# Fitting a minibinder to a DUF1569 protein

The surface we are looking at is a short, largely hydrophobic helix, together with the loop leading into it and a polar patch nearby. It belongs to a DUF1569 domain-containing protein from Bacteroidota, and a helical minibinder of 72 residues covers it.

The target sequence: MQEIDKQILRLESYKASEKQLNISISNAPISWHIYHSLMVIIEVCKALKKSSPDEYKPNFNFKRIYIFLLGKFPRGKVRAPSSVNQKESASVEEINKLMIEAKDLIQSSLTIHKNANFKHPIFGILNKKQTHEFLVLHTQHHIKIIEDILLS

The starting binder: MPSSRERLLDELEAAIDRLKRAEDAEEAEEAFMRLLRRDPGLRALFAAIMGAMFDDDEESLRRAIARLRRQQ

The predicted pose of the binder on its target:
Amino acid sequence: MQEIDKQILRLESYKASEKQLNISISNAPISWHIYHSLMVIIEVCKALKKSSPDEYKPNFNFKRIYIFLLGKFPRGKVRAPSSVNQKESASVEEINKLMIEAKDLIQSSLTIHKNANFKHPIFGILNKKQTHEFLVLHTQHHIKIIEDILLS
Amino acid sequence: MPSSRERLLDELEAAIDRLKRAEDAEEAEEAFMRLLRRDPGLRALFAAIMGAMFDDDEESLRRAIARLRRQQ
């Protein structure tokens, strides 16, 4: 089981707490963090699948190197693409649909070309492997926020 | 004679130069990460510089290195 699959299961386990909020930790309730994590997975996997592998030109990016070396996102320094930040919250029914879609898109993204790519505004151009690492780190970031809200 | 910190700064800057000159950027990035993982002194120095910086681009990193050299 890939790490991202374990993370989706973990997000699923937090659905029962979806209305919890702690403004000292986040201005958004747990439901938004679940929703946002799933939407980023979906939209990034879609972008990866729509990309042109022939257009991938590897480059280095010190922020990407630092974050991947650190193994976690610092809070407030990394942002999802703006298209995924437009929705404020989601119902449990909507979250359930997004979980199914996210699992499907992750699975289908495993067999695409290695040079499928995703353009991140901070991390630069990511190939398939780097994009999956980004998704794990981004999802981890929101899971840690959820867990801080639950422990507060 | 250069201090321990001066030697680490020299090594870090040389590693950055190798990264920038490499033909295979992906392999070079992986090699740079392996170097930092295996060398706690370099890893700590790089992490301290990156963690203290507001901007994290190469120009900012090289300016931070230059500042640290002047502090000895």
């Amino acid at each position: 089981m890939q790490e991202i699959d374990k993370q989706i299961l973990r997000l699923e386990s937090y659905k029962a707490s979806e209305k919890q909020l702690n403004i000292s930790i986040s201005n958004a309730p747990i439901s938004w963090h679940i929703y946002h994590s799933l939407m980023v997975i979906i939209e990034v996997c879609k972008a990866l699948k729509k990309s042109s592998p022939d257009e991938y030109k590897p480059n280095f990016n010190f922020k990407r190197i630092y974050i991947f070396l650190l193994g976690k996102f610092p809070r407030g320094k990394v942002r999802a693409p703006s298209s995924v930040n437009q929705k404020e919250s989601a119902s449990v029914e909507e979250i359930n649909k997004l979980m199914i879609e996210a699992k499907d898109l992750i699975q289908s993204s495993l067999t695409i070309h290695k040079n499928a790519n995703f353009k991140h505004p901070i991390f630069g151009i990511l190939n398939k492997k780097q994009t999956h690492e980004f998704l794990v780190l981004h999802t981890q970031h929101h899971i840690k926020i959820i867990e801080d809200i639950l422990l507060s | 004679m250069p201090s321990s910190r001066e030697r680490l700064l020299d090594e870090l800057e040389a590693a950055i130069d190798r990264l920038k000159r490499a033909e295979d950027a992906e392999e070079a990035e992986e090699a740079f990460m392996r170097l930092l993982r295996r060398d706690p002194g370099l890893r700590a120095l790089f992490a301290a510089i990156m963690g203290a910086m507001f901007d994290d681009d190469e120009e900012s990193l090289r300016r931070a290195i230059a500042r640290l050299r002047r502090q000895q």

All the structures and effects that follow are model predictions, and none has been checked by experiment.

The target helix presents F62, I65, Y66, F68 and L69, with the positively charged K63 and R64 among them. Y56, P58 and F60 lie in the preceding loop, and the polar patch includes N127, K129 and Q130. We change one binder residue at a time and compare each variant with the parent, meaning the best design so far.

## Along the target's loop and polar patch

We begin in the binder's second helix with E29->K, which is predicted to be very harmful. The parent's glutamate forms a salt bridge with target R64 and rests against I65. Lysine brings a long, positive side chain close to that arginine, which may be a poor match in both shape and charge. The variant has no reliable pose, so its contacts cannot tell us.

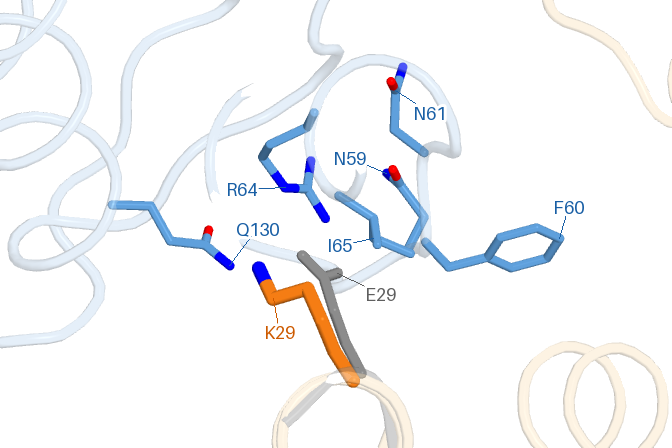
E29->K laid onto the parent's pose near target F60, R64 and I65, with the old side chain gray, the new one orange and target residues blue. These views use one predicted model apiece and draw its polar contacts as dashes; the text goes by what most predictions agree on, which may be fewer bonds.

In the first helix, K20->S is predicted to be harmless. The lysine lies against target F60, which the short serine only grazes, while binder F32 picks up a contact with target F62. The lysine's contribution appears small or easily replaced.

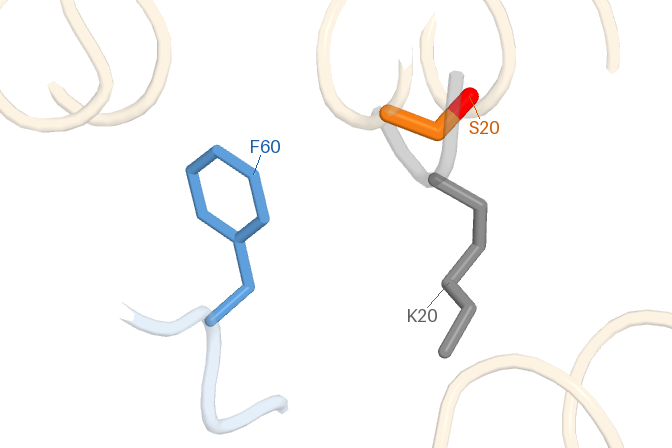
K20->S beside target F60.

For E26->Q, back in the second helix, the prediction is also harmless. Glutamine has the reach of glutamate and keeps its hydrogen bond to target N127, so that bond evidently needs no charge. Binder D56 adds hydrogen bonds to target N61 and the backbone of F62, with no net benefit.

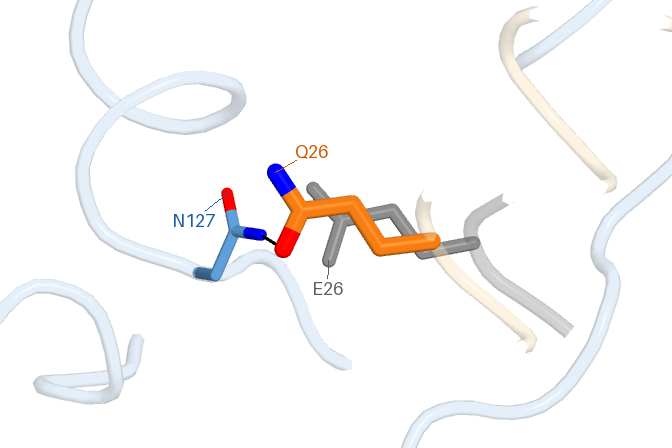
E26->Q beside target N127.

## The binder's loop and the target's helix

The substitution D57->A, in the loop between the binder's third and fourth helices, is predicted to be harmful. The aspartate makes no lasting contact with the target, yet the variant cannot be placed with confidence. Aspartates often stabilize turns and the starts of helices, so the cause may lie within the binder, but the contacts do not explain it.

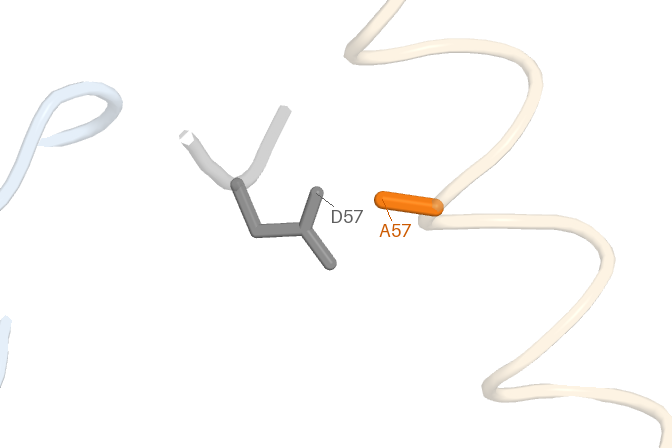
D57->A laid onto the parent's pose, with no target residue near enough to draw.

Returning to the second helix, L36->Q is predicted to be harmful. Both side chains touch target L69, and binder A28 gains a contact with target F60. The likely cost is chemical: a polar amide now sits against a leucine that offers it no hydrogen bond.

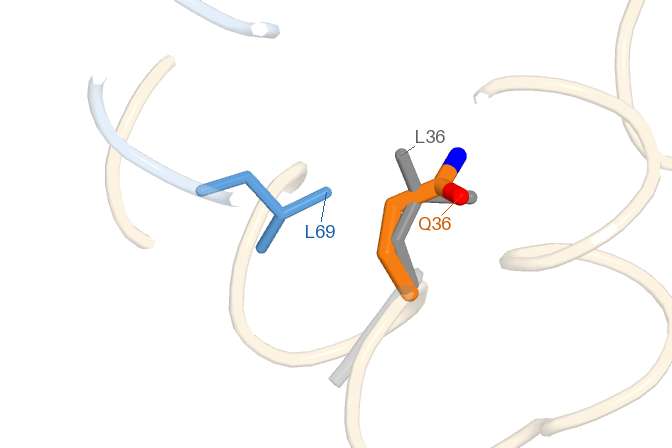
L36->Q beside target L69.

At the same position, L36->A is predicted to be harmless. Even alanine's methyl group reaches target L69. This suggests that staying nonpolar matters more here than having the full bulk of leucine.

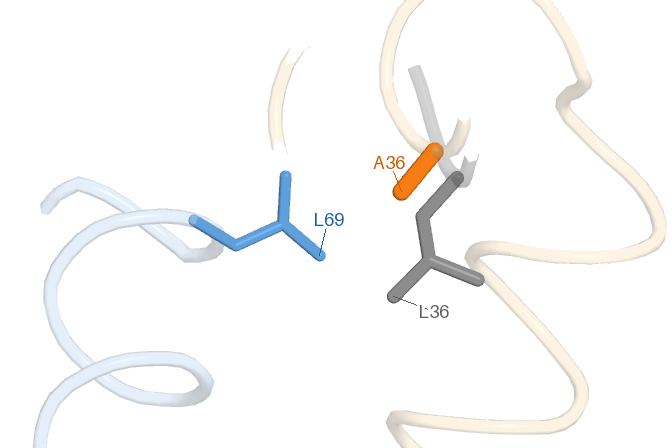
L36->A beside target L69.

With L36->Y, the predicted effect is strongly harmful. The leucine's contact with target L69 gives way to a complex with no dependable pose. Tyrosine is large and has a polar tip, and taking these substitutions together, we can infer a preference for a modest, nonpolar side chain.

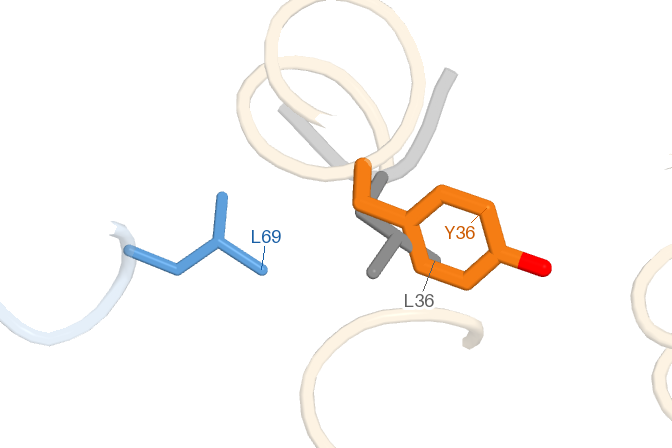
L36->Y beside target L69.

In the binder's loop, D56->K is predicted to be harmless. The aspartate sits against target K63, whereas the lysine hardly meets it. Meanwhile binder F54 gains a backbone hydrogen bond to K63 and contacts with target Y66 and I67. The loop may be adaptable enough to absorb the charge reversal.

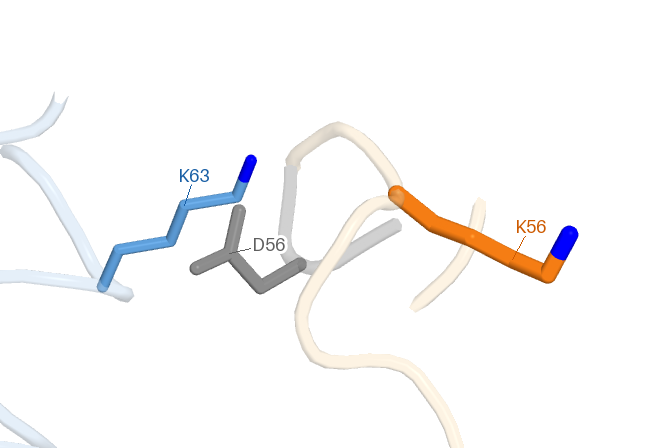
D56->K beside target K63.

## Around target I65 and Y66

Next, F32->W in the second helix is predicted to be harmful. Tryptophan leans on target I65 just as phenylalanine does, and binder M33 now touches I65 as well. No lost contact accounts for the result, though the larger ring system may fit less comfortably.

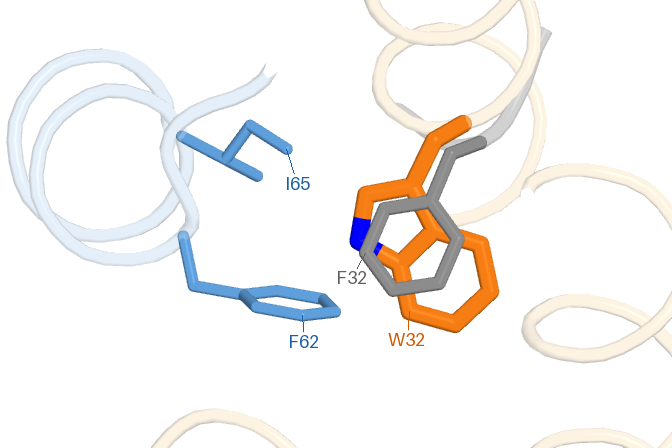
F32->W near target F62 and I65.

One helical turn away, E29->M is predicted to be severely harmful. Methionine cannot make the glutamate's salt bridge to target R64, and although it could in principle cover I65, no convincing pose emerges. Since lysine fares similarly, a long side chain without an acidic tip seems ill suited to this spot.

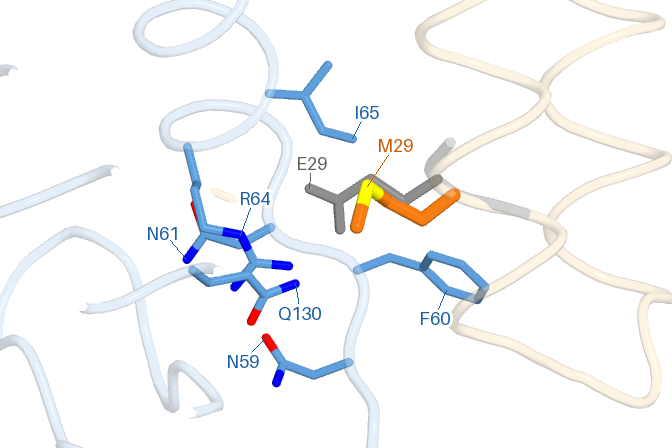
E29->M among target N59, F60, N61, R64, I65 and Q130.

In the third helix, A47->I is predicted to be harmless. Alanine just brushes target Y66, while isoleucine settles against both Y66 and L69. Binder M33 also gains target I65, and binder F54 gains K63 and Y66. There is apparently room here, but filling it brings no predicted advantage.

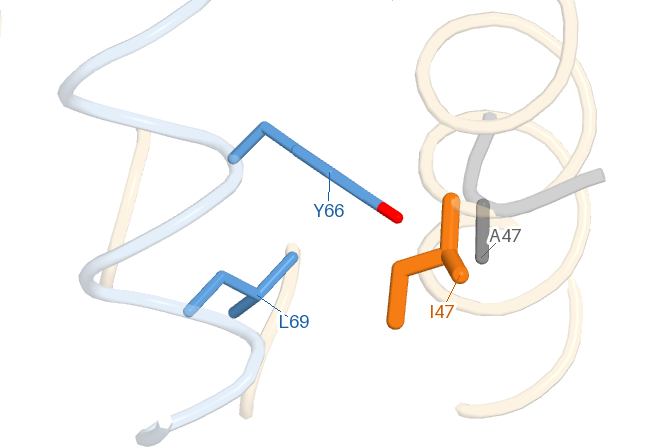
A47->I beside target Y66 and L69.

The loop substitution F54->D is predicted to be helpful, and this variant becomes the parent. Neither the phenylalanine nor the aspartate holds a steady contact with the target. What changes is nearby: binder A47 now rests on target Y66, and binder D56 forms a hydrogen bond with target N61. Similar contacts appear in the harmless variants, so they are not a full explanation. Perhaps aspartate suits the loop better, or its charge complements this positive stretch of the target from a distance.

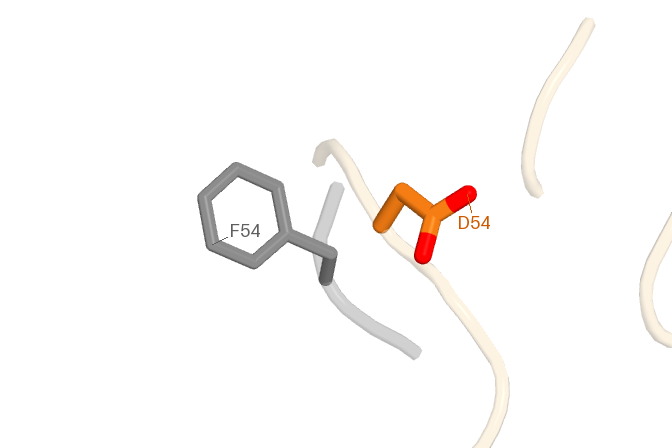
F54->D with the old binder laid onto the new pose and no target residue near enough to draw.

On this new parent, F32->H is predicted to be very harmful. The phenylalanine covers target I65, but with histidine the binder has no trustworthy placement. Histidine is smaller and more polar, and tryptophan is larger, so the position seems to need both the size and the hydrophobicity of phenylalanine.

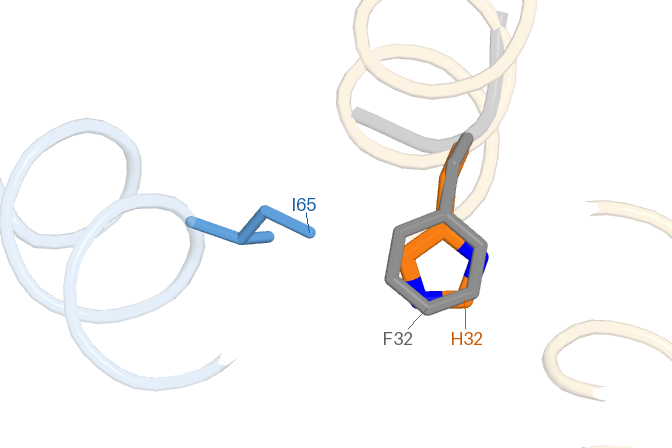
F32->H beside target I65.

## Between the target's loop and helix

Shortening an acidic side chain, E29->D is predicted to be harmful. Aspartate keeps the salt bridge to target R64 but gives up the contact with I65. Binder E26 also loses its hydrogen bond to target N127, while binder M50 gains a contact with target K63. The salt bridge alone is evidently not enough, and the glutamate's nonpolar stem against I65 may be an important part of its contribution.

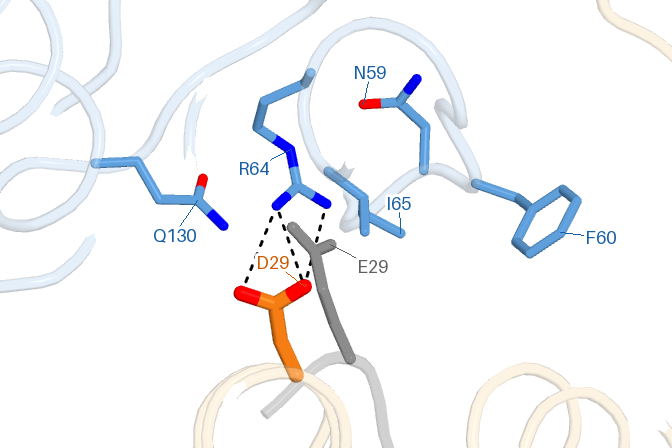
E29->D among target N59, F60, R64, I65 and Q130.

The same shortening a turn earlier, E26->D, is predicted to be helpful, and we carry it forward alongside D54. Aspartate keeps the hydrogen bond to target N127, adds one to Y56, and nestles against Y56 and P58. There are losses too: binder I16 leaves target F62, binder R37 leaves L69, and binder D56 drops its hydrogen bond to N61. Because glutamine changes little here, the shorter reach probably matters, letting the carboxylate link the target's loop to its polar patch.

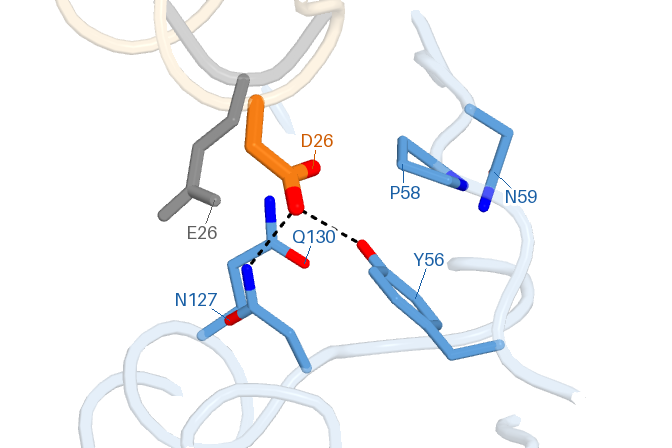
E26->D among target Y56, P58, N59, N127 and Q130.

With both aspartates in place, E29->V is predicted to be helpful, and it too is kept. Valine gives up the salt bridge to target R64, retains I65 and adds F60. Binder I16 returns to target F62 and binder D26 gains a hydrogen bond to Q130, although binder K20 loses F60.

A compact hydrophobic group seems to fit between F60 and I65, where lysine and methionine may be too long and aspartate too polar. Valine is the only one of these tried alongside D26, however, so its benefit may depend on that neighbor.

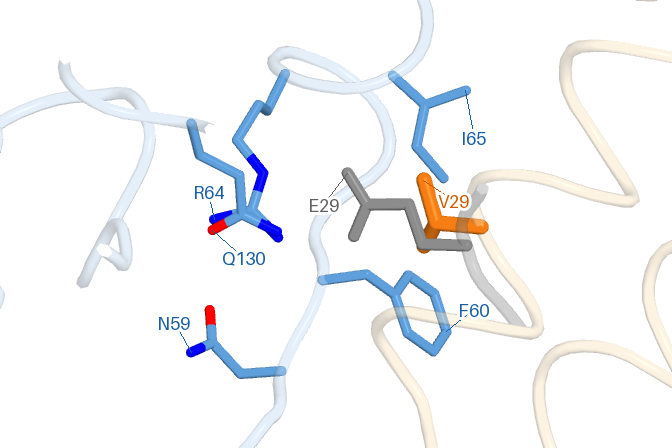
E29->V among target N59, F60, R64, I65 and Q130.

## The whole interface

The best design overall combines F54->D, E26->D and E29->V. It is predicted to be a large improvement on the start, with a confidently modelled interface.

Its sequence: MPSSRERLLDELEAAIDRLKRAEDADEAVEAFMRLLRRDPGLRALFAAIMGAMDDDDEESLRRAIARLRRQQ

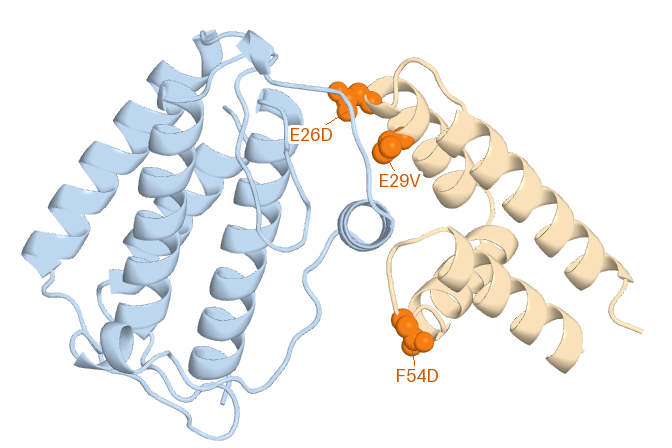
The final complex, with the target pale blue, the binder pale orange and the side chains that differ from the start as orange spheres.

So what does this target want? The predictions favor a hydrophobic cover over its helix and loop. Binder I16, F46, M50 and L61 surround target F62, and F46, A47 and M50 meet Y66. Binder V29, F32 and F46 cover target I65, while M33, L36 and R43 meet L69. Binder L19 and A25 rest on the target's loop, and E30 pairs with target K129. Many of these positions are never varied, so their roles come from the modelled structure alone.

Among the positions we vary, the predictions favor phenylalanine at 32, a small or medium nonpolar residue at 36, and compact, hydrophobic valine at 29. At 26 they favor a short aspartate that hydrogen bonds to target Y56, N127 and Q130. They also prefer aspartate at 54 and 57 in the binder's loop, although neither steadily touches the target. Positions 20, 47 and 56 tolerate the substitutions tried.

The choices to avoid, by these predictions, are lysine, methionine or aspartate at 29, tryptophan or histidine at 32, polar or bulky side chains at 36, and alanine at 57.